Mutational analysis of a minibinder against a bacterial CHAT domain-containing protein

The binder covered the exposed edge of a β-sheet in a bacterial CHAT domain-containing protein, together with the helical surfaces on either side. Structures and effects on binding were all computed, and none was measured.

Target sequence: MLYIACHGDQGVLRPSGDTVIPLSEVADALKKAPSGAISFVHFGSCEMVVPGRRRECHRLIREACNAIWVSGYTKQVDWLPSTFLDLMLATSIFAPQHGKTDGRAGRINHNANKFFEMYEQTARSLGFSALSAHTDGDRLYPAALH

Starting binder, 68 residues: MIIIINLDGDDGIARVAVFNDDDDDDVLSDIVEALSFFRDGDARDDGKFKRYNKKDFNSSILKDILSR

Predicted complex (target, then binder):
Amino acid sequence: MLYIACHGDQGVLRPSGDTVIPLSEVADALKKAPSGAISFVHFGSCEMVVPGRRRECHRLIREACNAIWVSGYTKQVDWLPSTFLDLMLATSIFAPQHGKTDGRAGRINHNANKFFEMYEQTARSLGFSALSAHTDGDRLYPAALH
Amino acid sequence: MIIIINLDGDDGIARVAVFNDDDDDDVLSDIVEALSFFRDGDARDDGKFKRYNKKDFNSSILKDILSR
Repeated sequence: MLYIACHGDQGVLRPSGDTVIPLSEVADALKKAPSGAISFVHFGSCEMVVPGRRRECHRLIREACNAIWVSGYTKQVDWLPSTFLDLMLATSIFAPQHGKTDGRAGRINHNANKFFEMYEQTARSLGFSALSAHTDGDRLYPAALH
Repeated sequence: MIIIINLDGDDGIARVAVFNDDDDDDVLSDIVEALSFFRDGDARDDGKFKRYNKKDFNSSILKDILSR
């Protein structure tokens, strides 16, 4: 699991006023991780995800480390509401053992569906966006922006 | 492995917590431990927790953190 809380700006991390880390450099860094070591990536950052290119932005990160889940935000958010949603996401995804799902991907996808059932309105209001691996292809959460 | 990076603090300090747990059941407890470290900011076992000057935090440092 990788969780980065950082100010974001249109597809870059902005740790300070003079420093930016583009998503492409985050992906390059993730390629250095051991294979399968990072299955869940979340950016607790404003505007990390470009709204018109959600799948592209998420795939860049997810494919760099073969993660099952990549998430972030498409718009500016207040840090307190977004931090609350970040914790609810982590709590939901890594809940204690459930069902007889085999493998990490099945568990993450099952728990992600439950997370969105419970928090969909809040997630949409904050501009939450995620991409998860599935056996038949990637799935966006939410599927469409409104 | 659990890697938590906080770059949102107002004190100019980037805080990194790394946990080498392979058990998904420990994820929430590791997050709680990391949040406690990030709030208190005190000296801890330096095998898990690191601090950087935020102005020096860049993609090279990120690569070093993730290449463990």

In the starting model, the binder's first strand paired with the target's through backbone hydrogen bonds to target M1, Y3 and A5. The binder's first helix reached target F94, R104 and R107, while its second lay along target E25 to L30. Each variant was compared with its parent, the best design up to that point, and all mutations refer to the binder.

(1) L7V+K55L altered a leucine that hydrogen-bonded to the backbone of target A5 and packed against C6 and P15, and a lysine that grazed target S16 and T19. The pair was likely a large setback, and no reliable complex was obtained. The shorter, β-branched valine may have failed to reach P15, although the lysine's loss could also have contributed.

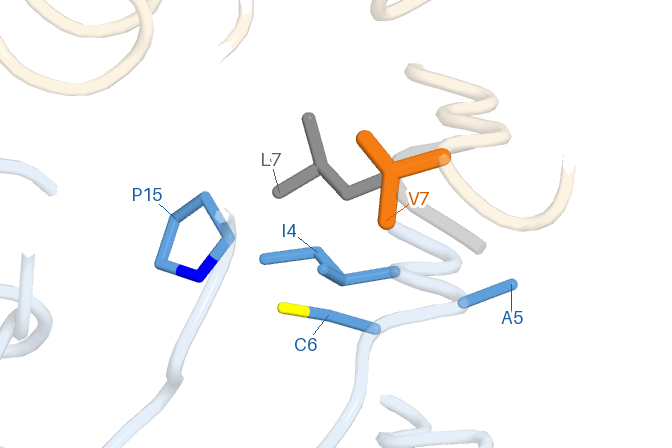
L7V overlaid on the parent's pose near target C6 and P15, with the old side chain gray, the new one orange and target residues blue. These views use one predicted model apiece and draw its polar contacts as dashes; the text follows the consensus of the predictions, so the two can differ.

(2) L28I+S59H changed a leucine at the fringe of target A90 and T91, and a serine that hydrogen-bonded to target E25. Carrying both, the binder was predicted to be impaired in binding. Its placement was uncertain. Histidine may have been too bulky for the serine's site, and isoleucine is less favorable in a helix than leucine.

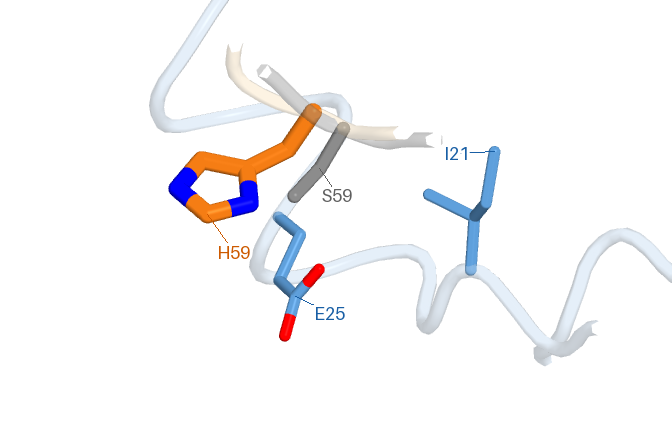
S59H beside target I21 and E25.

(3) In I4A+I31F+R39F, the original I4 skimmed target Y3, I31 rested on target M1, and R39 had no stable partner. The variant was expected to associate more readily and became the parent. A4 now packed against target Y3, F31 spanned target M1, Y3, L87 and A90, and F39 met target W79 and T83. Binder V27, L28 and F38 also gained contacts. The rings probably seated the first helix on a largely nonpolar surface, though no single mutation could be credited.

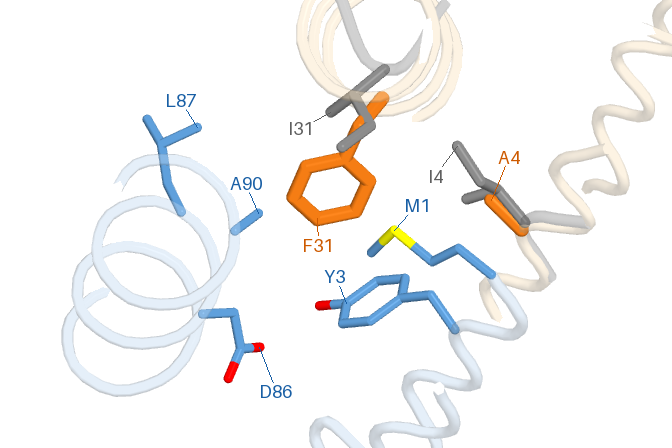
I31F and I4A with target M1, Y3, L87 and A90.

(4) I3V+A4R affected the paired strand, where I3 hydrogen-bonded to the backbone of target M1 and Y3 and packed against L2, and A4 lay against target Y3. The variant was predicted to bind far worse, with no dependable pose. A long, charged arginine plausibly could not fit where alanine had been, although the valine's part was unresolved.

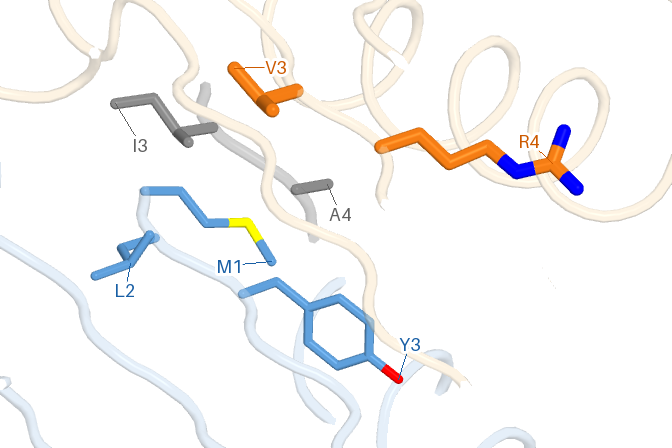
I3V and A4R overlaid on the parent's pose beside target M1, L2 and Y3.

(5) I3L+I5V+K54W replaced I3, which lay on target L2; I5, which hydrogen-bonded to the backbone of target Y3 and A5 and packed against I4; and K54, which touched target P15. Predicted binding was much looser than the parent's. The binder could not be placed with confidence. Reshaping both isoleucines may have undermined the packing that supported the strand, or tryptophan may have crowded P15.

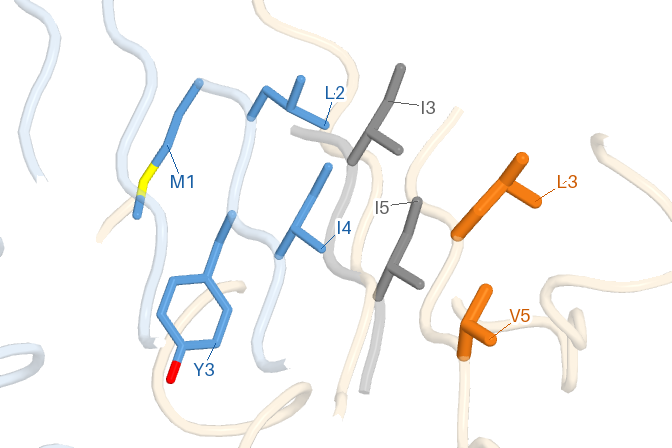
I5V and I3L overlaid on the parent's pose along target M1 to I4.

(6) F31L+S67M removed the ring lying across target M1, Y3, L87 and A90, and a serine at the margin of target K32. The combination impaired modelled binding. L31 no longer reached A90, and binder V27 lost target M1. New contacts, including M67 on target K32 and binder L35 on target L87, apparently did not compensate. Leucine may have underfilled the ring's site.

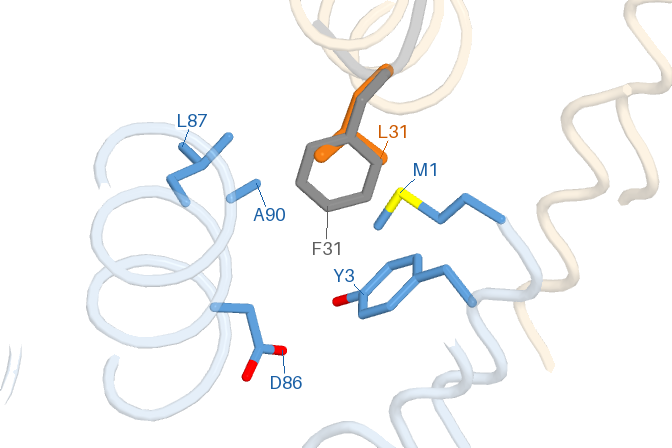
F31L among target M1, Y3, L87 and A90.

(7) N6E+F31L combined the same ring replacement with a change to an asparagine that brushed target A5 and W79. This was likely a setback. L31 held only target Y3 and L87, E6 merely skimmed target A5, and binder V27 and L28 lost target M1 and A90, respectively. Two poorer variants sharing F31L suggested a preference for phenylalanine, although neither isolated it.

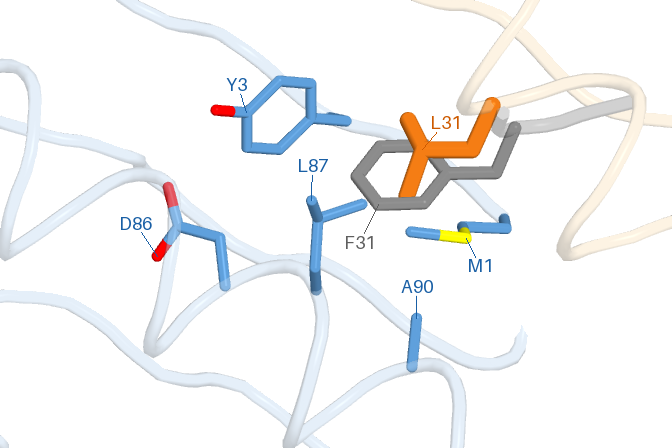
F31L in the N6E+F31L variant, with target M1, Y3, L87 and A90.

(8) I2V+L35M involved two peripheral residues, I2 near target M1 and L35 near target Y3, T83 and L87. With these mutations the binder was improved in predicted binding, and both were carried forward. M35 packed against target L87 while V2 remained marginal, and binder D24 lost its salt bridge to target R107. Flexible methionine may have fitted the nonpolar surface better, but the valine's effect was not separated.

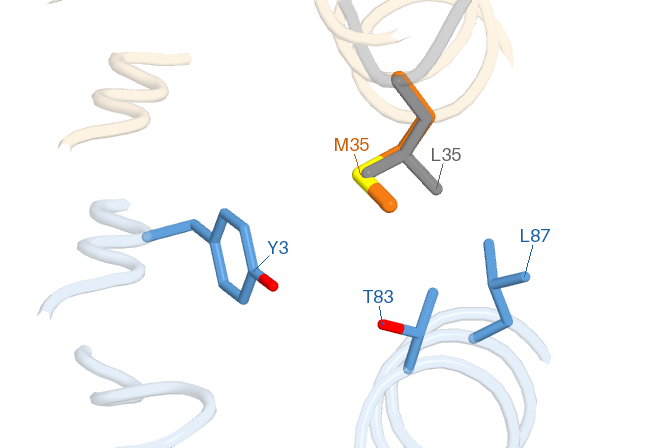
L35M near target Y3, T83 and L87.

(9) In D8N+K55A+L62F, the original D8 hydrogen-bonded to target S45 and the backbone of C6 and H7, K55 lay loosely by target S16 and T19, and L62 packed against target V26 and A29. The variant was expected to associate about as readily as the parent, which was retained. N8 kept the bonds to H7 and S45, lost that to C6 and touched target W79. F62 shifted onto target I4, which binder I5 relinquished, and binder F57 lost target I21. Gains and losses may have cancelled.

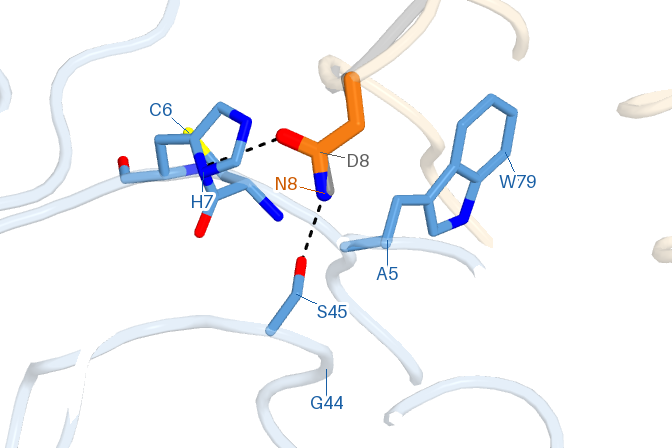
D8N with target C6, H7, S45 and W79.

(10) V2F+F39R+I65L changed a valine close to target M1, the phenylalanine resting on target W79, and an isoleucine with no lasting target contact. The variant bound worse in the prediction. F2 gained target M1 and Y3, but R39 gave up W79 and L65 found no partner. The loss of aromatic packing was a plausible cause, since arginine had also failed to engage here in the starting design.

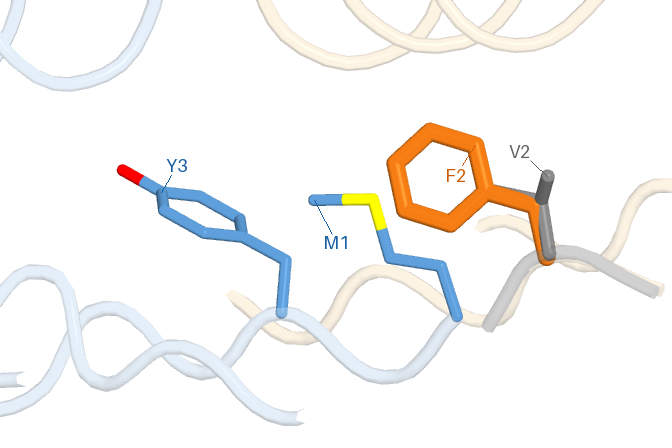
V2F beside target M1 and Y3.

(11) I3F+I5W+S59W put aromatic rings in place of the isoleucines on target L2 and I4 and the serine bonded to target E25. Binding was probably far looser than the parent's, as no credible complex was predicted. Such large side chains could have held the strands too far apart to pair or lifted the second helix, and any of the three might have been responsible.

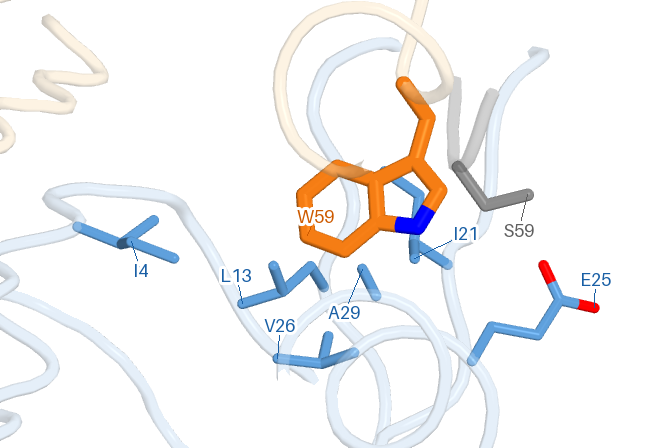
S59W overlaid on the parent's pose near target I21, E25, V26 and A29.

(12) I5M+L7I altered the residues packing against target I4 and against target C6 and P15, both also hydrogen-bonded to the target's backbone. The pair severely impaired predicted binding and left the pose undetermined. Since both replacements were hydrophobic, shape probably mattered: position 5 lost the β-branching that suits a strand, while position 7 acquired it, as in variant 1.

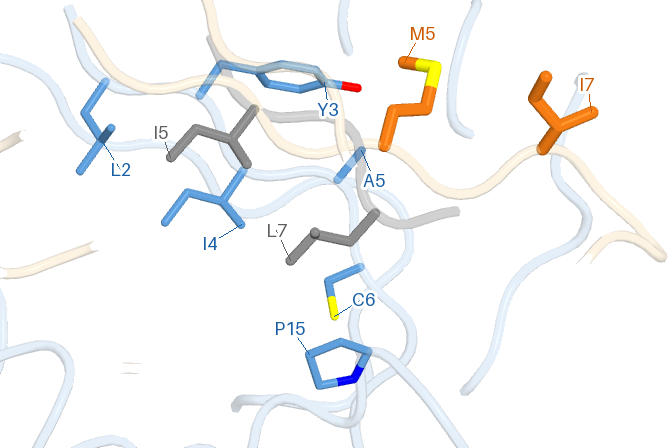
I5M and L7I overlaid on the parent's pose near target I4, A5, C6 and P15.

(13) I3L+F39Y made conservative changes to the isoleucine on target L2 and the phenylalanine on target W79. Together they were likely a setback. Yet L3 preserved the backbone pairing and L2 contact, and Y39 added a hydrogen bond to W79 while still packing against it. The contacts did not explain the decline.

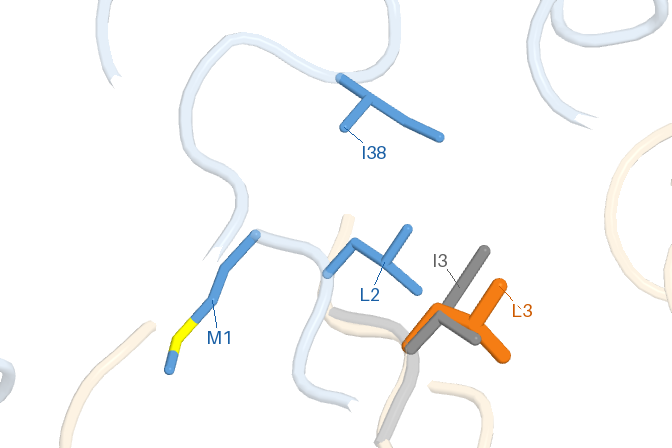
I3L with target M1, L2 and I38.

(14) N6Y+F37Y replaced an asparagine in slight contact with target A5 and a phenylalanine that did not engage the target. The resulting binder was improved in computed binding and became the parent. Y6 packed against target A5 and hydrogen-bonded to W79, whereas Y37 remained unengaged. Binder F57 gained target P15, and binder F38 lost target Y3. A tyrosine linking the target's strand to its helix was the likelier contributor, though it was not tested alone.

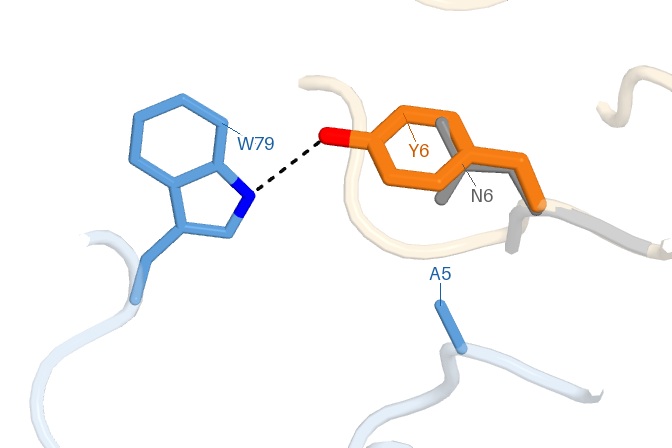
N6Y with target A5 and W79.

(15) L7H+K48R changed the leucine against target C6 and P15 and a loop lysine without a steady partner. The variant was expected to associate less readily. Binder H7 kept the leucine's contacts and R48 made none, but neighboring binder D8 lost hydrogen bonds to the backbone of target A5 and H7. The polar ring may have disturbed the end of the strand.

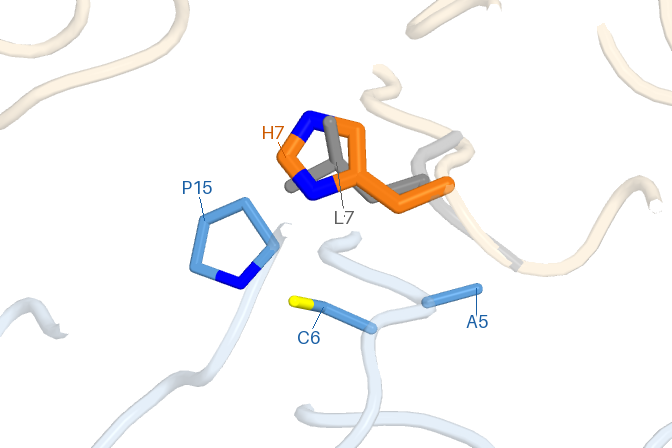
L7H beside target A5, C6 and P15.

(16) I3V+D21A shortened the isoleucine on target L2 and removed a loop aspartate with no persistent target contact. The variant was predicted to bind about as well, and the parent was kept. V3 maintained the pairing and L2 contact, A21 stayed unengaged, and binder M1 gained target I38. Valine thus appeared tolerable here, pointing to A4R as the likelier problem in variant 4, albeit in a different parent.

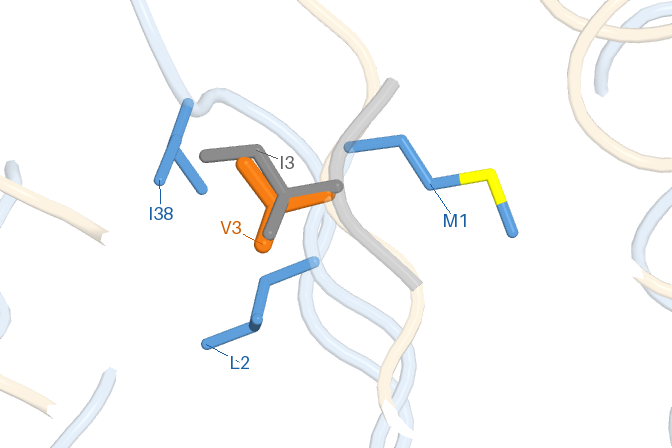
I3V with target M1, L2 and I38.

The best design was variant 14, which carried I2V+I4A+N6Y+I31F+L35M+F37Y+R39F. It had a confidently modelled interface and was predicted to bind far better than the starting design.

Final sequence: MVIAIYLDGDDGIARVAVFNDDDDDDVLSDFVEAMSYFFDGDARDDGKFKRYNKKDFNSSILKDILSR

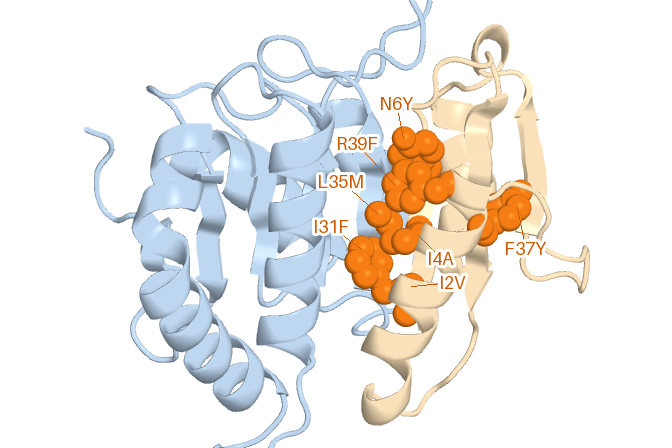
The final complex, with the target pale blue, the binder pale orange and side chains that differ from the start as orange spheres.

The predictions favored a binder that paired with the backbone of target M1 to A5 and covered the nonpolar surfaces on both sides. Along the binder's strand, they favored isoleucine or valine at position 3, a small residue at 4, isoleucine at 5, tyrosine at 6 to reach target W79, and leucine at 7, followed by a small hydrogen-bonding residue at 8. In the first helix, they favored F31 across target M1, Y3, L87 and A90, M35 against target L87, and F39 against target W79. The second helix was anchored by S59 at target E25 and by nonpolar residues at 62 and 66.

Variants were predicted to fare worse with arginine at binder position 4 or 39, leucine at 3 or 31, bulky rings at 3, 5 or 59, or any replacement tried at 5 or 7. Because every variant combined mutations, these preferences remained inferences about the individual positions.